# Editing a nanobody against the KH domain of Era

The target is the KH type-2 domain of the GTPase Era from Coxiella burnetii.

Target sequence: LGQEIPYSLAVTLIEFRKEEKIIRISAVIWVEKKSQKGIVIGKGGERLKRVGTNARLDMEKWFGKRVFLQLWVKVKS

Starting nanobody, numbered sequentially along the chain: EVQLVESGGGLVQPGGSLRLSCAASDYAKRALLMGWYRQAPGKGREFVAAISKGGSTVYADSVKGRFTISRDNSKNTVYLQMNSLRAEDTAVYYCAAIVLGLVLRIYWGQGTQVTVSS

Predicted starting complex, target first:
């Protein structure tokens, strides 16, 4: 079940702004089903933490600047 | 797939203006952010500006106040208005898009040359 989750999920930004030393980004990852939410988040939230860390590091390379990234996972209504 | 095509580059005198355009494929509507980078001769790529679907923007300090990024969602196009151009703005300018899923992906255009010279 986990290996069938698309790598290209629907994602919406909640926050995107520059502070003096850091760029703040908050985004929601939308999944279709509650079971997919559990898979994306992983046991103890471990997978979502990994996704967020990797994305933050890539964004820091992208911007050349420190990034604060928050990710949320929600099920589509 | 994401396809990005830049246009609008050229030769301009110092103090002048140019407007760059980046036409994006329909898939690029999924991008978390779109933006512009530049690469001057003998230097690495430098972040210029980024914009979200909602219109929020971030600029590099070197261009803030002179450049304006904007987008037209109906045309799936992102613009960079460059005013008060200086010799140090001479570079190849690249459109870029970030798509976030479980893995972040970055897509690049082929670039358009901007030359600021008297």
């Amino acid at each position: 079940l986990g290996q069938e989750i698309p790598y290209s999920l629907a994602v919406t930004l909640i926050e995107f702004r520059k502070e003096e030393k850091i760029i703040r980004i908050s985004a929601v990852i939308w999944v279709e089903k509650k079971s997919q939410k559990g898979i994306v988040i992983g046991k103890g939230g471990e997978r979502l933490k990994r996704v967020g860390t990797n994305a933050r590091l890539d964004m820091e390379k992208w911007f050349g600047k420190r990034v604060f990234l928050q990710l949320w996972v929600k099920v589509k209504s | 797939e994401v396809q990005l095509v830049e246009s609008g580059g050229g030769l301009v005198q110092p103090g002048g203006s140019l407007r760059l355009s980046c036409a994006a494929s329909d898939y690029a509507k999924r991008a978390l952010l779109m933006g512009w980078y530049r690469q001057a001769p003998g230097k690495g790529r430098e972040f210029v500006a980024a914009i979200s679907k909602g219109g929020s923007t971030v600029y590099a300090d070197s261009v803030k106040g002179r450049f304006t990024i904007s987008r037209d969602n109906s045309k799936n196009t992102v613009y960079l208005q460059m005013n008060s151009l200086r010799a140090e703005d001479t570079a190849v300018y690249y459109c870029a898009a970030i798509v976030l899923g479980l893995v972040l992906r970055i897509y690049w255009g082929q670039g358009t040359q901007v030359t600021v010279s008297s």

All structures and outcomes here come from computation rather than experiment.

## Y27→R/I51→F

Problem: With the starting nanobody as the parent, what do Y27→R in CDR1 and I51→F in CDR2 do?

Solution: The mutant is a poorer predicted binder. Position 27 has no stable target contact before or after, and F51 loses the isoleucine's faint touch on target F16. These small differences leave the result unexplained.

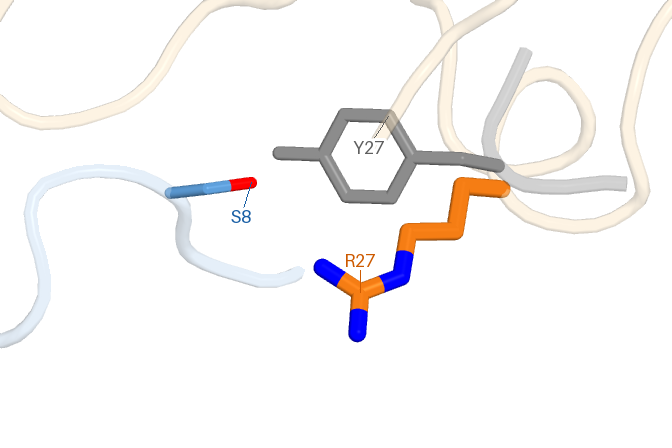
Y27→R near target S8, with the old side chain gray, the new one orange and the target blue. The close-ups each come from a single predicted structure, whose polar contacts are dashed; the discussion ignores those that don't recur across predictions.

## L33→F/V58→E

Problem: How does the parent respond to L33→F in CDR1 and V58→E in CDR2?

Solution: The pair is predicted to be damaging. The parent's L33 lies against target F16 and F63, and its V58 against target F16 and K18. The mutant cannot be placed reliably, so the hydrophobic patch may dislike the added bulk, the charge or both.

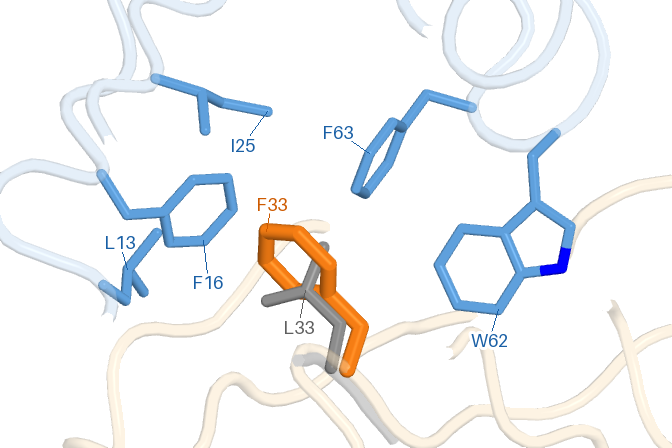
L33→F among target L13, F16, W62 and F63.

## L102→Y

Problem: What follows from L102→Y in CDR3?

Solution: A poorer predicted binder results. Leucine contacts target L9 and V40, whereas tyrosine keeps V40 and exchanges L9 for R47. The lost hydrophobic contact may outweigh the new one.

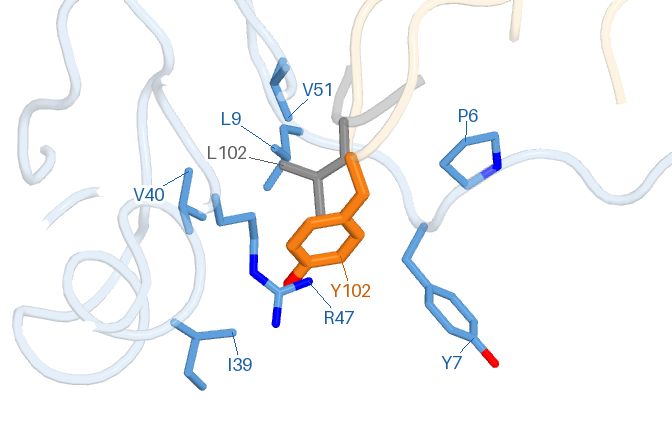
L102→Y with target L9, V40 and R47.

## A50→W/Y59→W/I106→L

Problem: How do A50→W/Y59→W in CDR2 fare with I106→L in CDR3?

Solution: Together they are predicted to be damaging. W50 presses on target F16 and F63, which alanine only grazes. Position 59 keeps its backbone hydrogen bond to target K18, and 106 stays on target W62. However, binder Y37, F47 and A96 lose packing against target W62 or F63, suggesting that the new contacts displace existing ones.

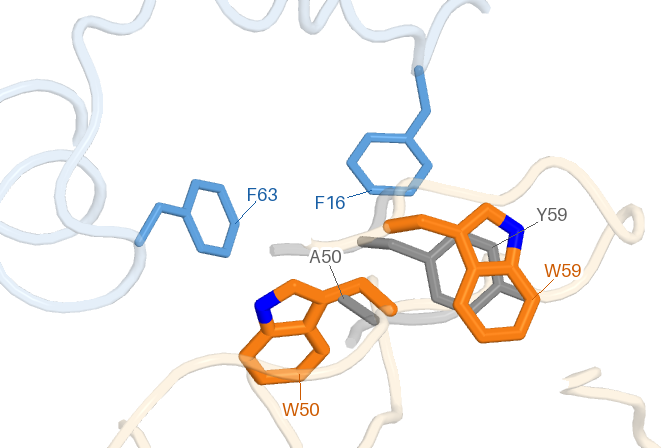
A50→W/Y59→W with target F16 and F63.

## S56→G/I98→F

Problem: What is the effect of S56→G in CDR2 with I98→F in CDR3?

Solution: The edits are predicted to be tolerated, with no clear gain, so the parent stays. Glycine retains little of serine's contact with target F16, while phenylalanine takes over from isoleucine on target W62. Gains and losses elsewhere may cancel.

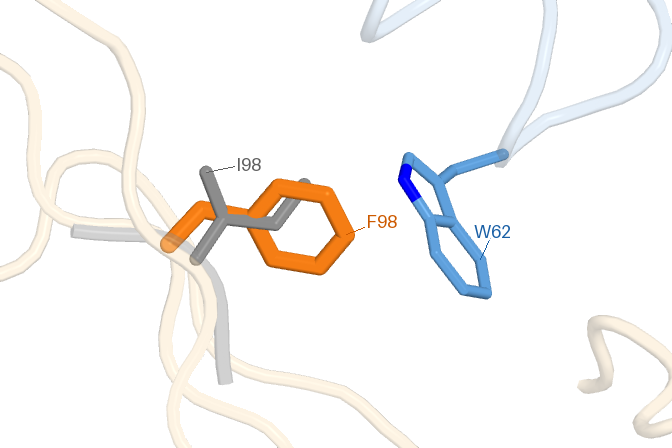
I98→F beside target W62.

## L32→M/L102→Y

Problem: What happens when L32→M in CDR1 accompanies L102→Y?

Solution: This mutant is a better predicted binder and becomes the parent. Where L32 meets only target L13, the longer, flexible methionine also reaches V11 and M59. Y102 again rests on target V40 and R47, and binder R105 gains a salt bridge to target E4. Since L102→Y alone is damaging, methionine makes the difference, probably by covering more hydrophobic surface.

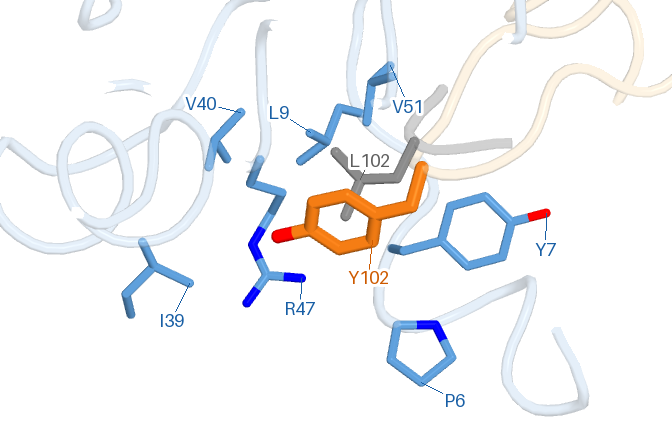
L102→Y amid target Y7, L9, V40 and R47.

## S52→I/Y102→Q

Problem: How does the new parent take S52→I in CDR2 with Y102→Q?

Solution: The combination is predicted to be severely damaging. In the parent, S52 grazes target L13 and F16, and Y102 leans on target V40 and R47. No dependable complex emerges for the mutant. Crowding at 52 and loss of the ring at 102 are both plausible causes.

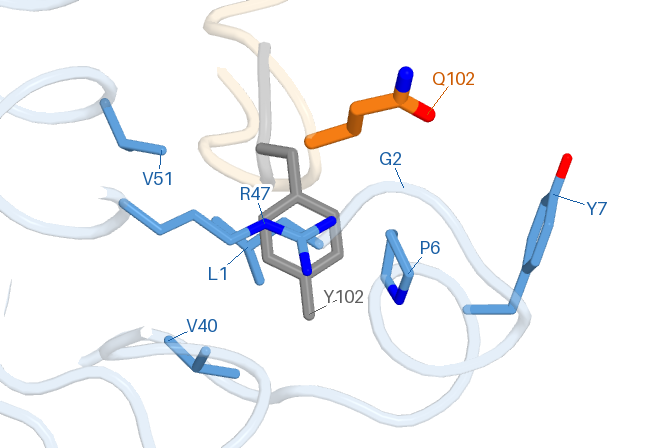
Y102→Q with target Y7, V40 and R47.

## K29→Y

Problem: What does K29→Y in CDR1 do?

Solution: It gives a poorer predicted binder. Neither side chain holds a contact with the target. Binder F47 loses a contact with target W62, but the link to this edit is unclear.

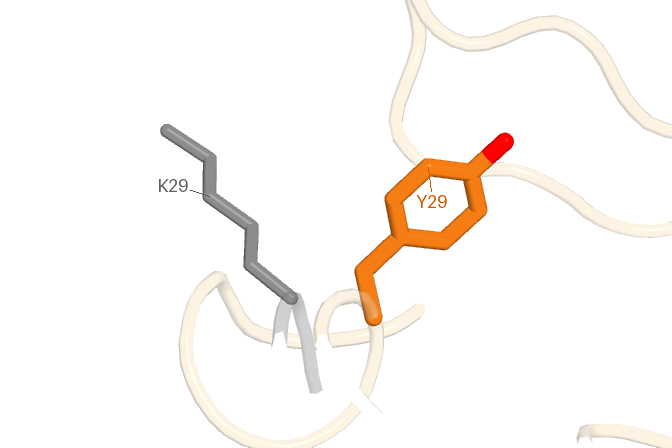
K29→Y, with no target residue near enough to draw.

## A50→W/V58→R/I98→V

Problem: What comes of A50→W/V58→R in CDR2 plus I98→V in CDR3?

Solution: The mutant is a far poorer predicted binder, and its placement is uncertain. In the parent, A50 touches target F16 and W62, V58 lies along target F16, R17 and K18, and I98 meets target W62. Tryptophan may crowd the aromatic patch, and arginine may be repelled by its positive neighbours.

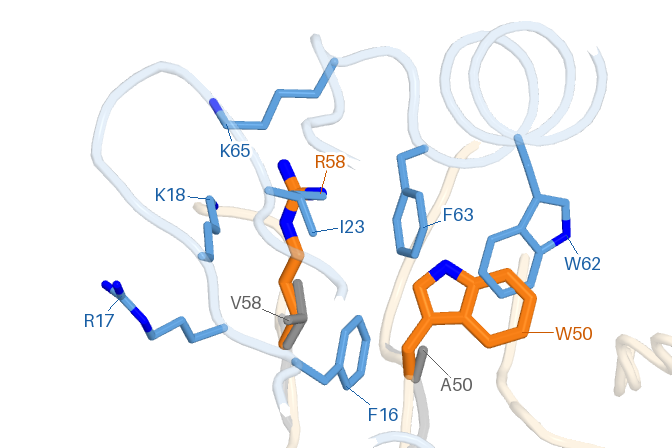
V58→R/A50→W laid onto the parent's pose, with target F16, R17, K18 and W62.

## Y102→I

Problem: How does Y102→I in CDR3 compare with the parent?

Solution: The edit is predicted to be damaging. Isoleucine contacts target Y7 instead of V40 and R47. A short, branched side chain apparently cannot replace the ring's reach to these helical residues.

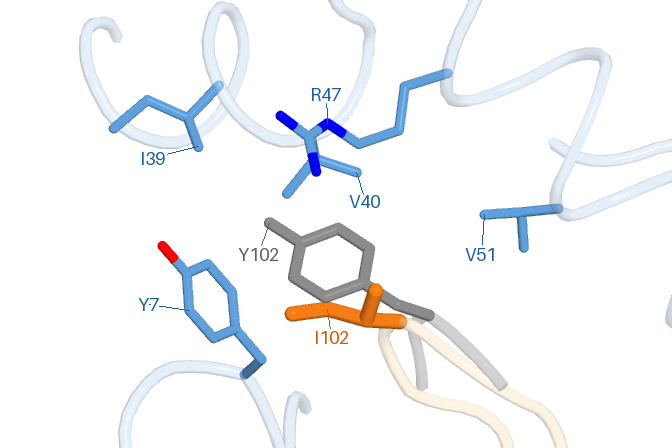
Y102→I near target Y7, V40 and R47.

## R30→F/A50→L/S52→Y

Problem: What results from R30→F in CDR1 with A50→L/S52→Y in CDR2?

Solution: Heavy damage is predicted, and no binding mode can be trusted. The edits remove the arginine that hydrogen-bonds to target S8 and enlarge two small residues facing target L13, F16 and W62. Any of them could be responsible.

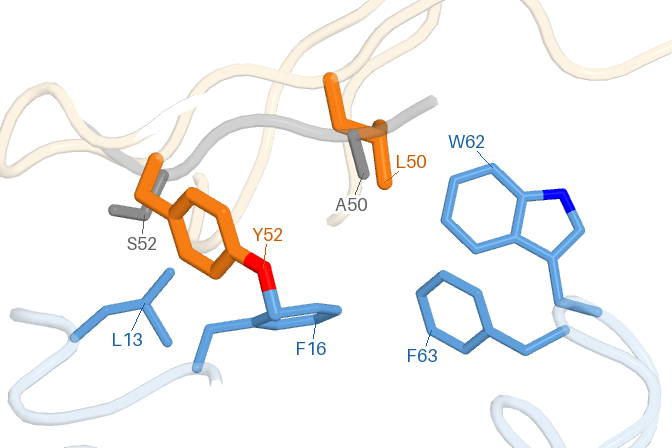
S52→Y/A50→L with target L13, F16, W62 and F63.

## L33→W/S56→Y/I98→W

Problem: What if each CDR receives an aromatic residue, through L33→W/S56→Y/I98→W?

Solution: This is a much poorer predicted binder, with no convincing fit. The parent's L33 contacts target L13, F16 and F63, while its S56 and I98 meet target F16 and W62, respectively. Three large rings may overfill this already covered surface.

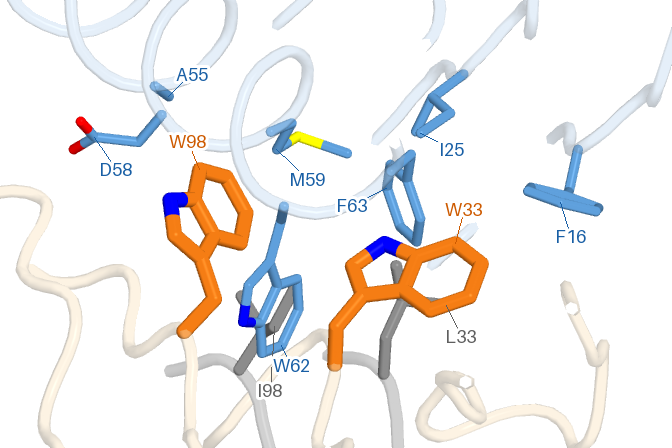
L33→W/I98→W among target F16, M59, W62 and F63.

## Y27→T/I51→H/A96→Y

Problem: How does Y27→T/I51→H/A96→Y, also spanning all three CDRs, fare?

Solution: It is predicted to be very damaging, leaving the complex ill defined. The parent's Y27 and I51 only brush target S8 and F16, whereas its A96 sits against target W62. Tyrosine may lack room there, though that edit is not isolated.

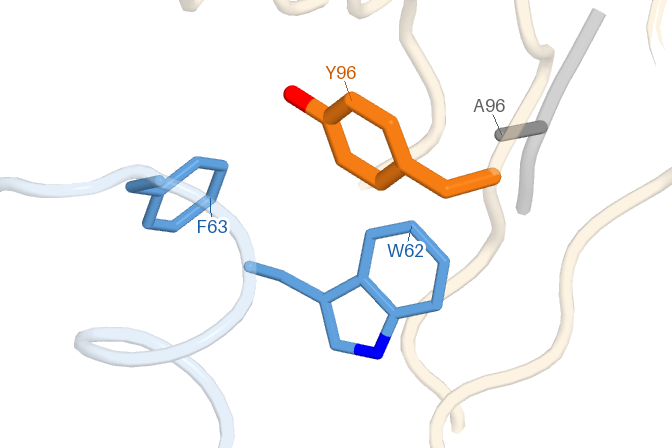
A96→Y beside target W62 and F63.

## A50→L

Problem: What does A50→L in CDR2 do by itself?

Solution: This edit suffices to make a far poorer predicted binder. Alanine's methyl group nestles against target F16 and W62, and the leucine mutant finds no reliable fit. Space seems limited, although one tryptophan mutant does form a modelled complex, so size is probably not the whole explanation.

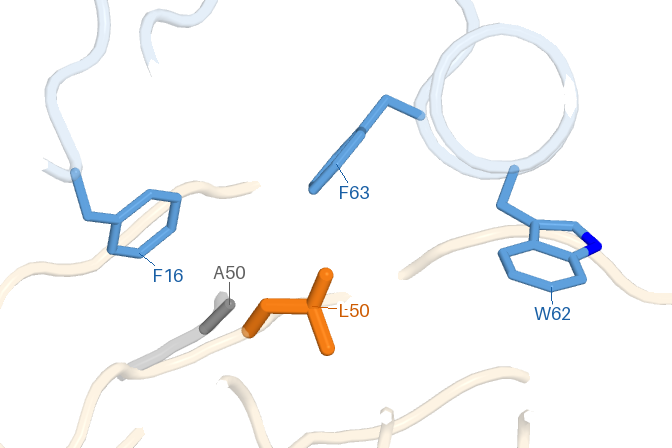
A50→L with target F16, W62 and F63.

## S56→M

Problem: What is the outcome of S56→M in CDR2?

Solution: The edit is predicted to be advantageous and joins the parent. Serine contacts only target F16, while methionine stretches along the strand over L13, I14, E15 and F16. Binder V99 also gains target S8. The broader packing probably outweighs the loss of the salt bridge between binder R105 and target E4.

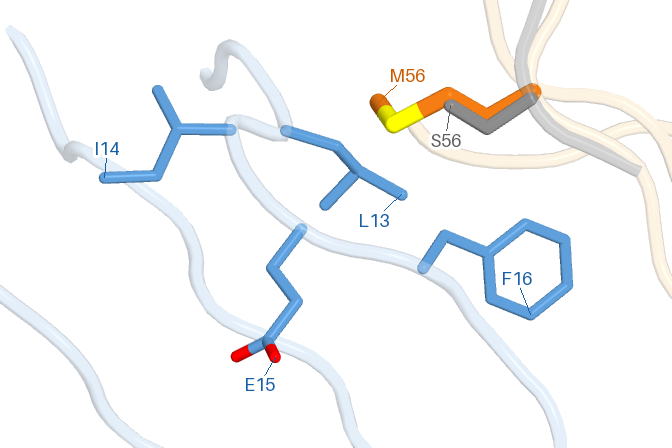
S56→M alongside target L13, I14, E15 and F16.

## S52→Y

Problem: How does this parent respond to S52→Y in CDR2?

Solution: The mutant is a much poorer predicted binder. Serine fits against target L13, and with tyrosine the complex becomes uncertain. As the isoleucine mutant also fares badly, this position probably has little spare room.

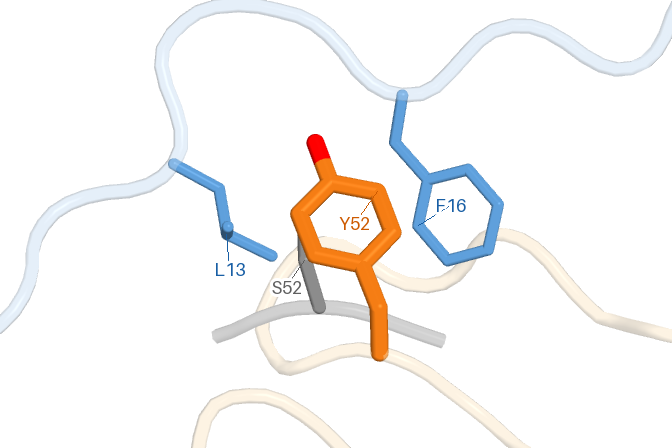
S52→Y next to target L13 and F16.

## K29→Y/R30→N/G101→D

Problem: What do K29→Y/R30→N in CDR1 and G101→D in CDR3 do together?

Solution: They yield a better predicted binder, and all three are kept. Y29 makes no lasting contact, and N30 gives up arginine's hydrogen bond to target S8. Where glycine skims the surface, D101 rests on target S8 and hydrogen-bonds to the backbone of L9. Binder L100, Y102 and L104 gain target L71, L9 and D58, respectively, although binder M32, I98 and V99 lose contacts. Aspartate may anchor the loop, but no mutant tests it alone.

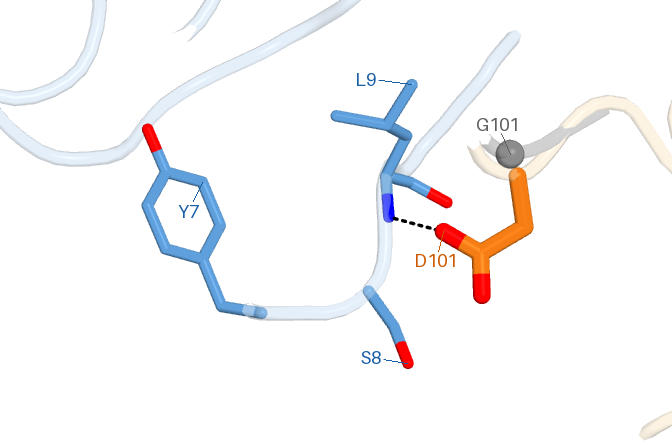
G101→D with target Y7, S8 and L9.

## K29→Y/R30→N/L32→M/S56→M/G101→D/L102→Y

The best design overall carries these six edits and is a far better predicted binder than the starting nanobody.

Final sequence: EVQLVESGGGLVQPGGSLRLSCAASDYAYNAMLMGWYRQAPGKGREFVAAISKGGMTVYADSVKGRFTISRDNSKNTVYLQMNSLRAEDTAVYYCAAIVLDYVLRIYWGQGTQVTVSS

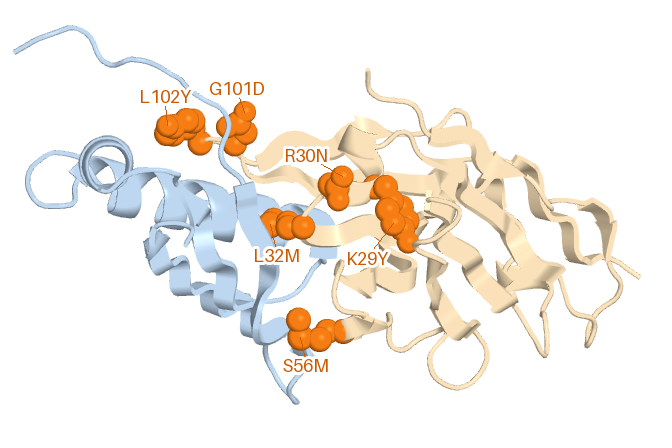
The final complex, with the target pale blue, the binder pale orange and side chains that differ from the start as orange spheres.

## What this target wants from a binder

The predictions favor flexible hydrophobic side chains along the target strand from V11 to F16, especially methionine at binder positions 32 and 56, supported by L33 and V58. Binder Y37, F47, I106 and W108 cover the target's aromatic pair, W62 and F63, with Y37 also hydrogen-bonding to the W62 backbone. Target K18 is held by the binder's Y59 backbone and acidic D61.

In CDR3, the favored design combines hydrophobic L100 and L104 with D101 and Y102, which hydrogen-bond to the backbone of the target's Y7–L9 loop. Both of those edits are predicted to be advantageous only as parts of combinations, and L102→Y alone is damaging.

The predictions also favor keeping binder A50 and S52 small. They argue against trading Y102 for isoleucine and, less certainly because the edits come in groups, against large rings at 33 or 96 and charges at 58.